Mutating a nanobody against a bacterial Roadblock/LC7 protein

The target is a bacterial Roadblock/LC7 domain-containing protein, possibly just one domain of it.

Target sequence: MSTAVSPDGARSAVEKLRDICADLRSCAIVGADGEVLAMSSENGWGAPVEQLWRAADEAGGGEVLQVHVATGGGELFAARSHEGGATAVATTNRFALASLMFCDLRAVLRDLELVAGPAPEGGDR

Starting nanobody: QVQLQESGGGLVQAGGSLRLSCAASGSDDEHFIMGWYRQAPGKQREFVAISLVTIISYAGSVKGRFTISRDNAKNTVYLQMNSLEPEDTAVYYCNVFDDIGVYWGQGTQVTVSA

Structure prediction before any mutation:
């Protein structure tokens, strides 16, 4: 189930992340159904993000709300709210502070939820 | 710029096996996520398998028959497909998710005859 996030709200979220995250390389806002609502660079974020949550939920045995992956090439952070809300996802240089990154991602998700109307029904979260 | 090249597709009889390979070039040695998707004629692209560092997940329809693996030194992901069925016929795409973005290969055809 997706929230009713506006495309303008999603674009504002991407721009805010670019302004406040010093280590940011790329970011996107993805709807619960895999639709990319805004992104900092051209790509196909939707399907990979959807499957990232599927894999995380399987490994965690329940609804996972954030994922952090660190590699030699950089770091990936993904966050979503309960009830199948949108995902905020970002990639960064190595050694970004995870708590600060998730704080920023959750802040933009919260802003998106405040300006979005209730999801068209039928849903949880 | 990441470039992806799939190989290993072809025609195989039902019950047979194929091994797909996807080599990534033009990027760092490590990728966050590597995976396989497929698209049959007239259908939407669907998920097959994903490797997220140490976490591996499969679509229900291929679990137990397909195995994803990766060789990070070669920046290559593999899909071992066993016990193939006609319903597995599709173009198979590899997918890489790294610090710059998400990349897709051009696809390799797999055809499973009855």
């Amino acid at each position: 189930m997706s929230t009713a996030v506006s495309p303008d709200g999603a674009r504002s979220a991407v721009e805010k992340l670019r302004d406040i995250c010093a280590d940011l390389r790329s970011c996107a806002i993805v709807g619960a159904d895999g639709e990319v609502l805004a992104m900092s660079s051209e790509n196909g974020w939707g399907a990979p993000v959807e499957q990232l949550w599927r894999a995380a939920d399987e490994a965690g045995g329940g609804e996972v709300l954030q994922v952090h992956v660190a590699t030699g090439g950089g770091e990936l952070f993904a966050a979503r709210s309960h009830e199948g809300g949108a995902t905020a996802v970002a990639t960064t240089n190595r050694f970004a502070l995870a708590s600060l990154m998730f704080c920023d991602l959750r802040a933009v998700l919260r802003d998106l939820e405040l300006v979005a109307g209730p999801a068209p029904e039928g849903g949880d979260r | 710029q990441v470039q992806l090249q799939e190989s290993g597709g072809g025609l195989v009889q039902a019950g047979g096996s194929l091994r797909l390979s996807c080599a990534a070039s033009g990027s760092d040695d490590e990728h966050f996520i590597m995976g396989w998707y497929r698209q049959a004629p007239g259908k939407q692209r669907e998920f097959v398998a994903i490797s997220l560092v140490t976490i591996i997940s499969y679509a229900g329809s291929v679990k137990g028959r397909f195995t994803i693996s990766r060789d990070n030194a070669k920046n290559t992901v593999y899909l071992q497909m066993n016990s193939l069925e006609p319903e597995d016929t599709a173009v198979y795409y590899c997918n890489v998710f790294d610090d710059i973005g998400v990349y897709w290969g051009q696809g390799t055809q797999v055809t499973v005859s009855a």

Every structure and outcome here is computed, and none is measured in a laboratory. Numbering is sequential along each chain, and residues belong to the nanobody unless labelled as the target's.

At the start, CDR1's Phe32 lies against target Thr71, Gly74, Glu75, Leu76 and Thr91. CDR2 and nearby framework residues cover the target helix running from Gln51 to Ala59. In CDR3, Phe97 meets target Trp45, Pro48 and Leu76, while Asp99 forms a salt bridge with target Arg25. This design is the initial running best.

1. Ile50→Tyr + Phe97→His gives a large predicted loss. Ile50 lay against target Gln51, and Phe97 in a hydrophobic patch. The variant cannot be placed reliably, so its contacts are unknown. Extra bulk at 50 or a more polar ring at 97 could be responsible.

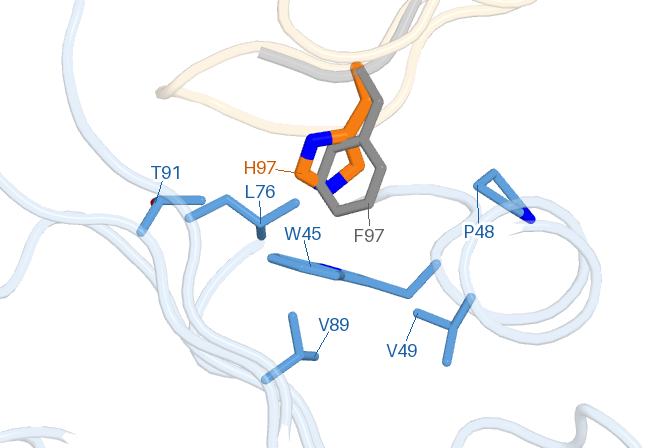
Phe97→His, laid onto the earlier pose near target Trp45, Pro48 and Leu76, with the old side chain gray, the new one orange and target residues blue. Each close-up shows one of several predicted models, with close polar atoms joined by dashes; only those that persist from model to model count as bonds in the text.

2. Asp28→Tyr + Ile55→Trp + Phe97→Tyr + Asp99→Gln is predicted to be neutral and is not kept. Trp55 reaches further, to target Ala56 and Val67, while Tyr97 loses target Leu76. Gln99 trades the salt bridge for a hydrogen bond to the backbone of target Gly73, and position 28 makes no lasting contact either way. Gains and losses may cancel.

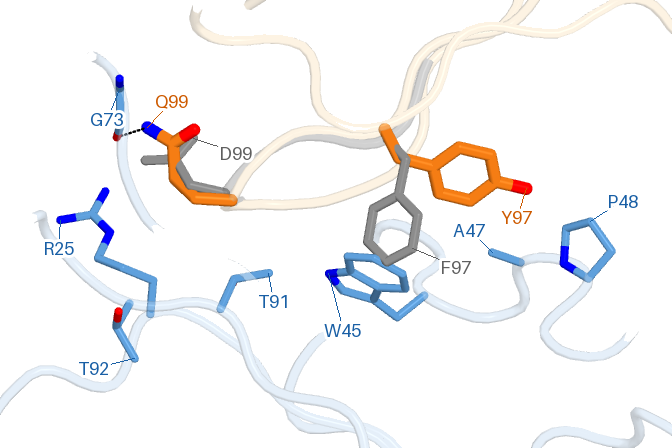
Asp99→Gln and Phe97→Tyr with target Arg25, Trp45, Pro48 and Gly73.

3. Glu30→Asp + Ile33→Leu is computed to be favorable and becomes the running best. Glu30 only grazed the target, whereas the shorter Asp30 settles against target Thr71. Leu33 keeps isoleucine's contact with target Leu52. These conservative mutations may refine CDR1's fit without changing its charge.

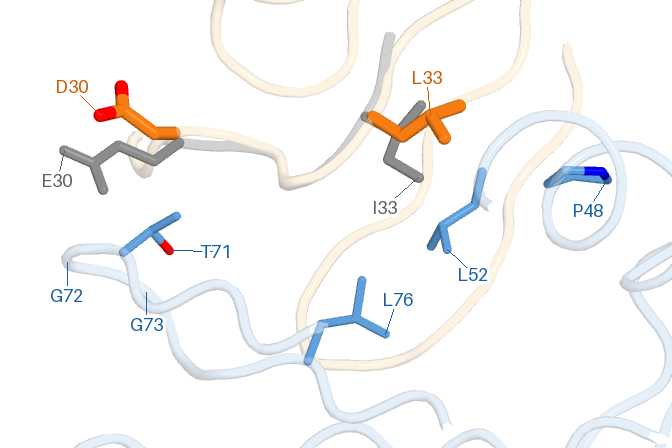
Glu30→Asp and Ile33→Leu with target Leu52, Thr71 and Gly72.

4. Asp30→Ala + Gly101→Val is predicted to bind more weakly. Position 30 shifts from target Thr71 to target Gly73. Gly101 skimmed target Ser26 and Trp45, and valine merely brushes target Asn43, so it may restrict the loop for little packing in return.

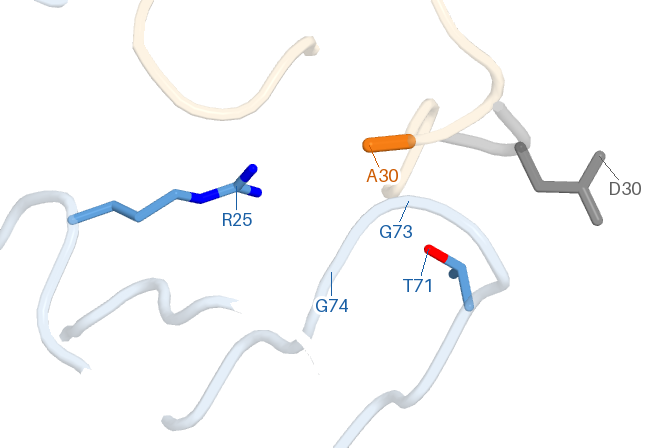
Asp30→Ala near target Thr71 and Gly73.

5. Phe32→Trp + Asp98→Gln is predicted to be strongly deleterious. The larger ring loses target Val69, Glu75 and Leu76, and neighboring Asp30 and Leu33 lose packing too. Gln98 gives up a faint contact with target Thr91. Tryptophan plausibly fits this site poorly, though its effect is not isolated.

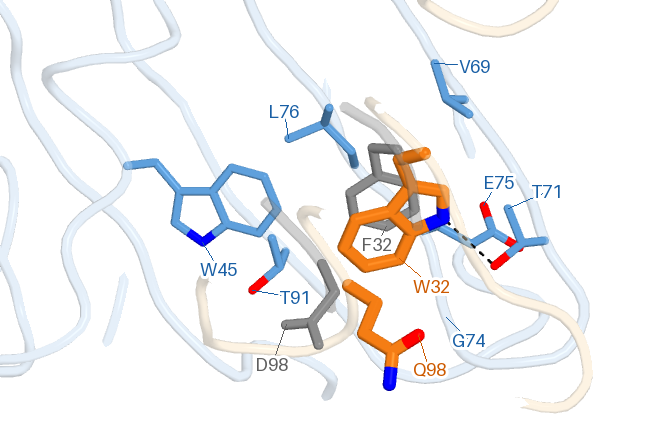
Phe32→Trp and Asp98→Gln with target Val69, Thr71, Leu76 and Thr91.

6. His31→Pro + Ile100→Ser brings a predicted gain and is carried forward. Pro31 grazes target Thr71, where histidine had no stable contact, and Asp30 gains a backbone hydrogen bond to that threonine. Ser100, like isoleucine, only skims target Arg25 and Ser26. Proline may steady CDR1, and serine may better suit this polar edge.

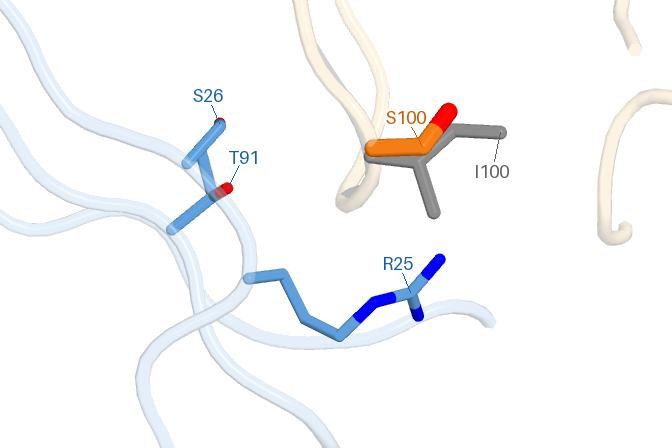
Ile100→Ser beside target Arg25, Ser26 and Thr91.

7. Ala59→Tyr + Gly101→Ser is computed to be highly unfavorable. Ala59 lightly touched target Arg54, Gly101 was similarly peripheral, and the variant has no dependable placement. The contacts do not explain so large an effect.

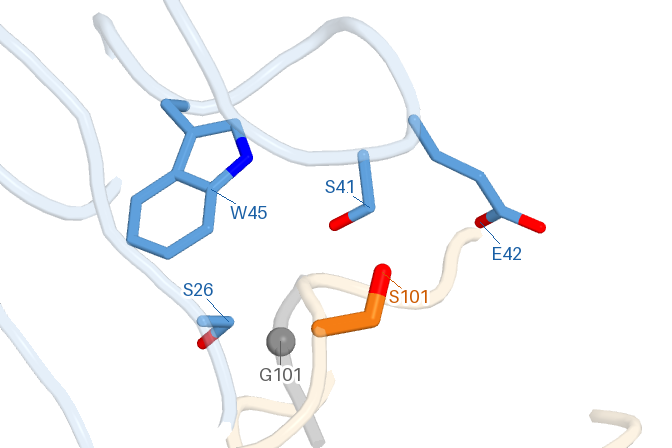
Gly101→Ser, laid onto the earlier pose near target Ser26, Ser41 and Trp45.

8. Asp30→His + Pro31→Leu + Phe32→Glu + Gly101→Phe produces a large predicted loss. How the variant sits is uncertain. Putting a charge in Phe32's partly hydrophobic site is a likely cost, but the residues facing target Thr71 and the CDR3 glycine change as well.

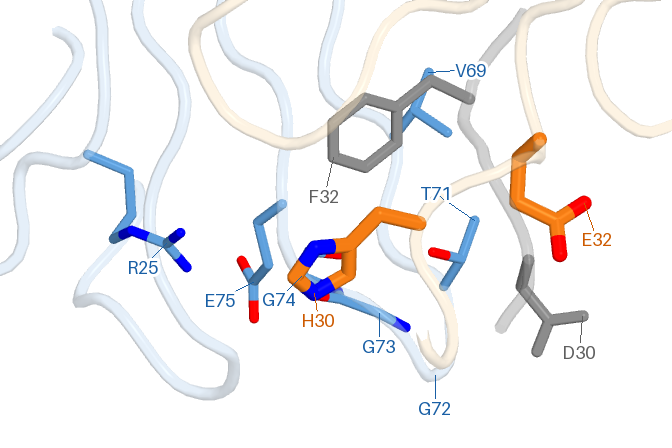
Phe32→Glu and Asp30→His, laid onto the earlier pose near target Val69, Thr71 and Glu75.

9. Asp99→Val + Ser100→Asp is predicted to bind more tightly and becomes the running best. The salt bridge to target Arg25 moves from position 99 to the previously loose position 100. Val99 rests against target Arg25 and Thr92, with backbone hydrogen bonds to target Ser26 and Thr91. Dividing packing and charge pairing between neighbors may suit arginine's long chain and charged tip.

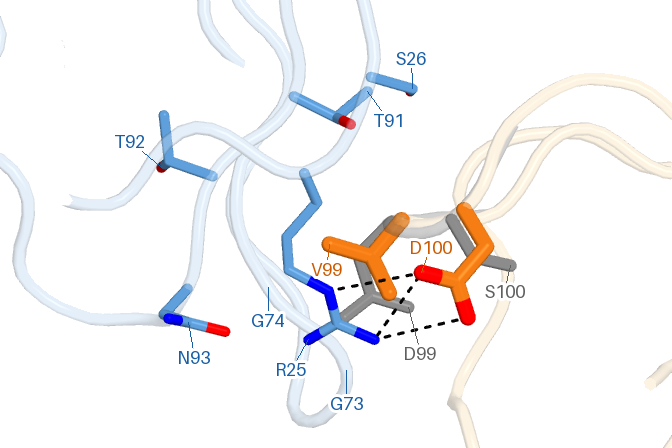
Asp99→Val and Ser100→Asp with target Arg25, Ser26, Thr91 and Thr92.

10. Leu52→Val + Asp98→Asn leaves predicted binding about unchanged and is not adopted. The smaller valine still reaches target Leu52, and position 98 still just grazes target Thr91. Neither the extra carbon nor the charge appears essential.

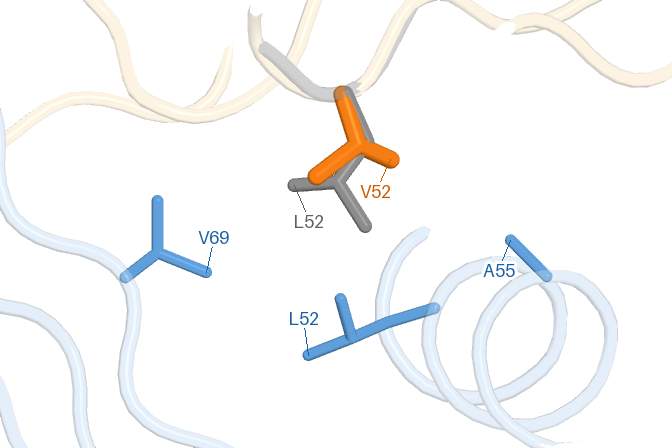
Leu52→Val facing target Leu52, Ala55 and Val69.

11. Phe32→Leu + Asp100→Val incurs a large predicted loss. Of phenylalanine's partners, leucine retains only target Thr71 and Leu76, and Asp30 loses its hydrogen bonds to target Thr71 and Gly72. Val100 cannot pair with target Arg25, although Asp29 now does. That replacement bridge makes the disturbed CDR1 packing the likelier cause.

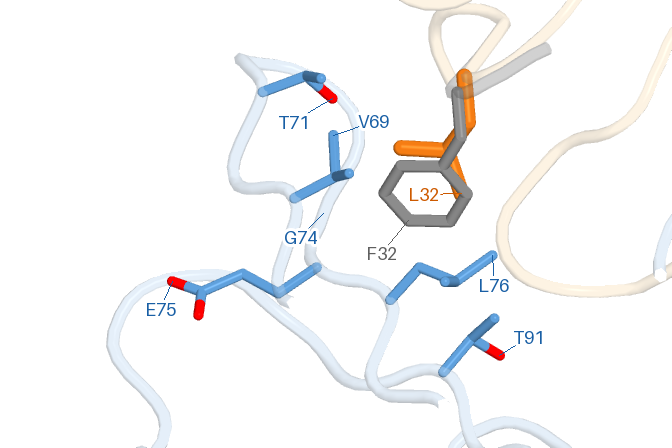
Phe32→Leu with target Val69, Thr71, Leu76 and Thr91.

12. Leu52→Val + Phe97→Leu + Asp98→Asn + Val99→Pro is predicted to be beneficial, and all four are kept. Leu97 holds target Trp45 but releases target Leu76. Pro99 preserves the backbone hydrogen bonds and lies against target Arg25 and Gly73, while Asp29 gains a salt bridge to that arginine. The mutations at 52 and 98 were neutral together in trial 10, which points to 97, 99 or both. Proline may hold CDR3 in a suitable shape.

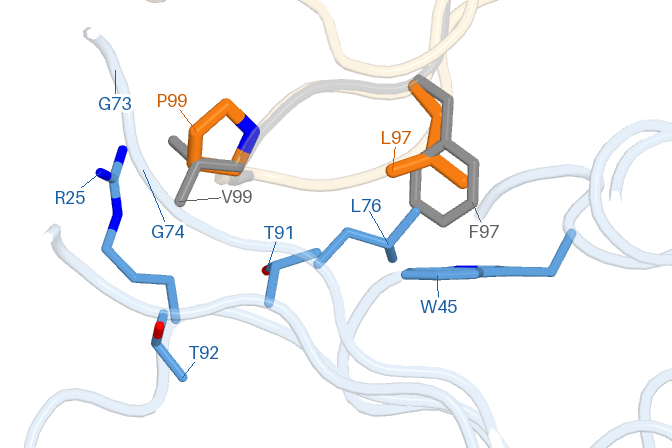
Val99→Pro and Phe97→Leu with target Arg25, Trp45, Gly73 and Leu76.

13. Asp100→Ser + Val102→Ala is computed to be neutral, so the running best stands. Ser100 gives up its salt bridge, and Ala102 loses target Pro48 while staying against target Gly44 and Trp45. New contacts, including Leu97 against target Pro48, may compensate.

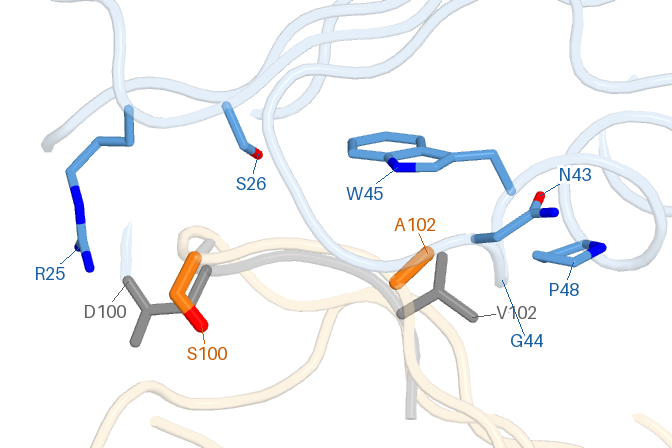
Val102→Ala and Asp100→Ser with target Arg25, Gly44, Trp45 and Pro48.

14. Asp29→His + Asp100→His + Gly101→Thr + Val102→Gln is predicted to bind far more weakly. Both salt bridges to target Arg25 disappear, although His100 still leans on it. Thr101 meets target Asn43, and Gln102 loses target Trp45. Removing both acids may cost more than removing one, but the other mutations could contribute.

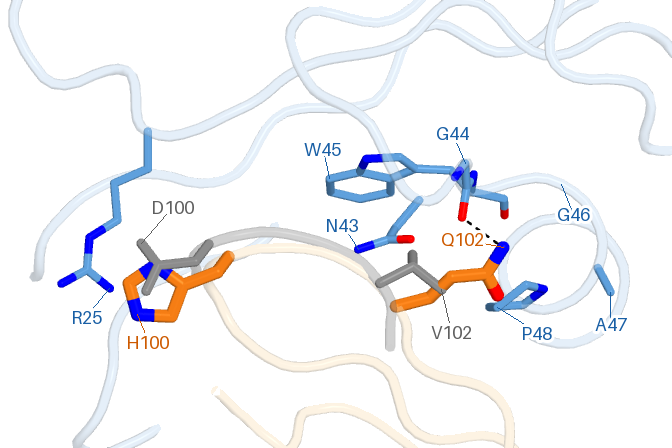
Val102→Gln and Asp100→His with target Arg25, Gly44, Trp45 and Pro48.

15. Asp29→Phe + Leu33→Ile makes little predicted difference and is not kept. Phe29 loses the salt bridge and finds no stable partner. Ile33 keeps target Leu52 and exchanges target Pro48 for target Leu76. With Asp100 present, the acid at 29 seems dispensable.

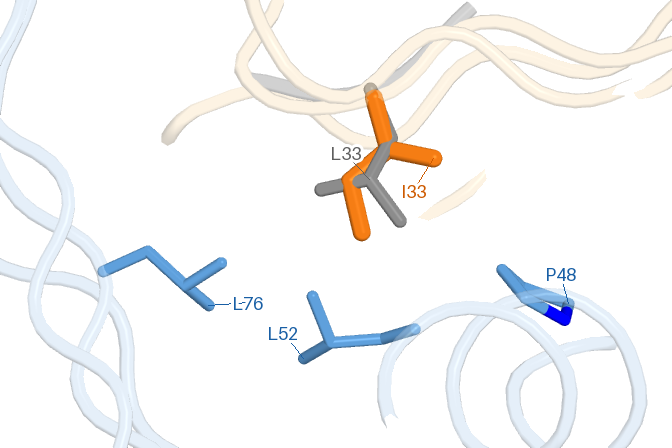
Leu33→Ile among target Pro48, Leu52 and Leu76.

16. Pro31→Glu + Tyr58→Glu is computed to be unfavorable. Position 31 still only brushes target Thr71, and Glu58 gains just a faint contact with target Arg54. Elsewhere, Asp29 loses its salt bridge and Pro99 leaves target Gly73, suggesting an indirect effect through loop shape.

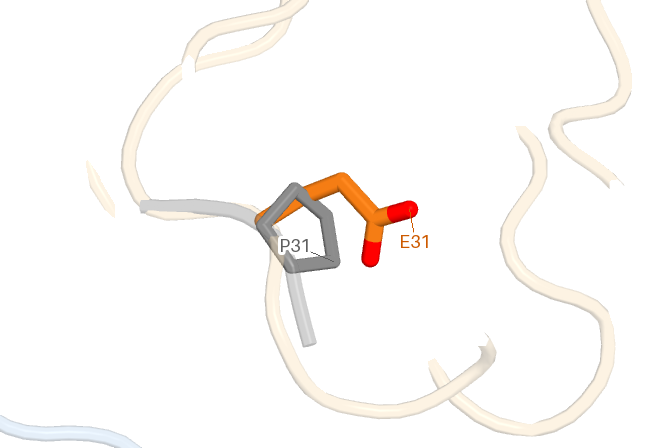
Pro31→Glu, with no target residue close enough to draw.

17. Ser57→Ala + Leu97→Tyr is predicted to be strongly deleterious. Ala57 exchanges a hydrogen bond to target Glu58 for contact with target Ala55. Tyr97 adds target Leu76 and Thr91, yet Asn95 loses target Pro48 and Trp104 loses its hydrogen bond to target Gly44. Tyr97 was part of neutral trial 2, so the cost may lie with Ala57 or with tyrosine's fit in this altered CDR3.

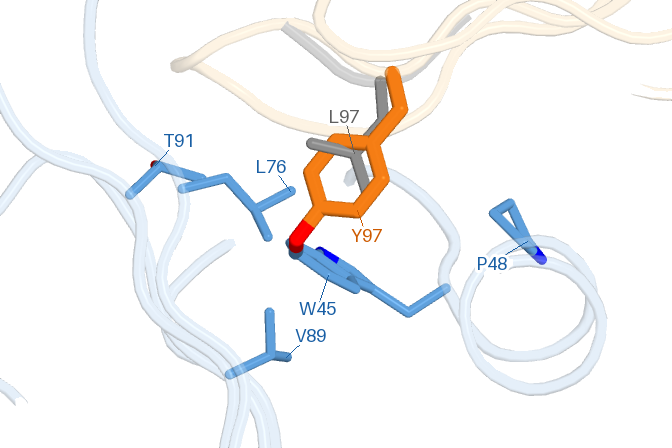
Leu97→Tyr with target Trp45, Pro48, Leu76 and Thr91.

18. Asp29→Leu + Tyr58→Asp results in a large predicted loss. Leu29 drops the salt bridge to target Arg25, but trial 15 tolerated that. Position 58 has no stable contact before or after, so the contacts leave the size unexplained. Tyr58 may support the nanobody's own structure.

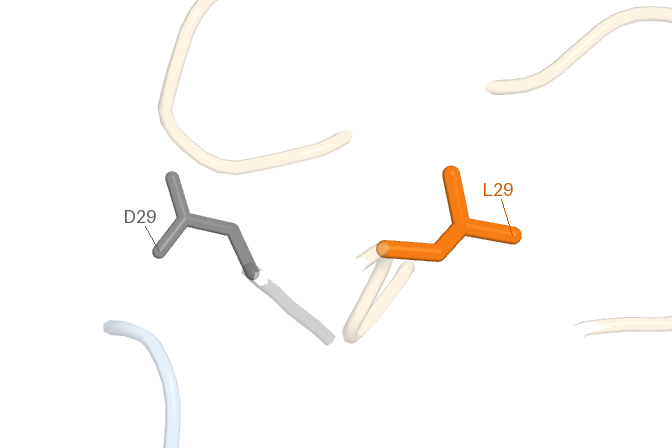
Asp29→Leu, with the old binder laid onto the new pose and no target residue close enough to draw.

The best design overall comes from trial 12 and is predicted to bind far more tightly than the start. It carries Glu30→Asp + His31→Pro + Ile33→Leu + Leu52→Val + Phe97→Leu + Asp98→Asn + Asp99→Pro + Ile100→Asp.

Final nanobody: QVQLQESGGGLVQAGGSLRLSCAASGSDDDPFLMGWYRQAPGKQREFVAISVVTIISYAGSVKGRFTISRDNAKNTVYLQMNSLEPEDTAVYYCNVLNPDGVYWGQGTQVTVSA

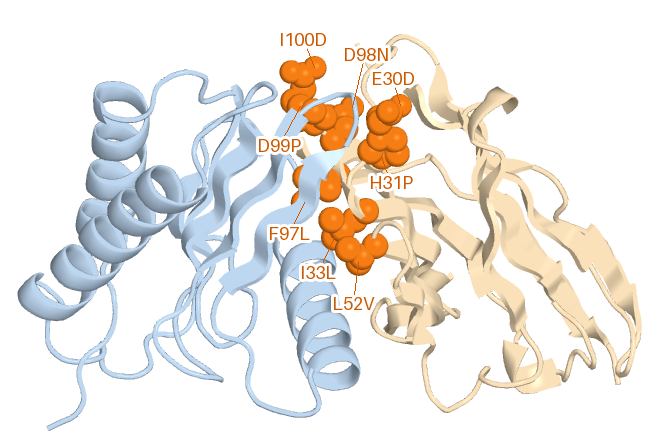
The whole final complex, with the target pale blue, the nanobody pale orange and side chains that differ from the start as orange spheres.

Because the mutations came in groups, preferences at single positions are inferences. In CDR1, the predictions favor phenylalanine at 32 against the target's strands, with aspartate at 30 beside target Thr71 and proline at 31. Aliphatic side chains at 33 and 52 suit target Leu52. Tyr37, Phe47 and Ile50 cover target Gln51, while Ser57 offers a hydroxyl to target Glu58.

In CDR3, the predictions favor nonpolar residues at 97 and 102 against target Trp45, and proline at 99 with backbone hydrogen bonds to target Ser26 and Thr91. They also favor an acid within reach of target Arg25, at 29, 100 or both.

They argue against replacing Phe32 or Gly101, or making position 58 acidic, since every variant doing so gave a predicted loss. The preferred design gets there without larger hydrophobic side chains, which suggests that loop shape and charge placement matter more here than added bulk.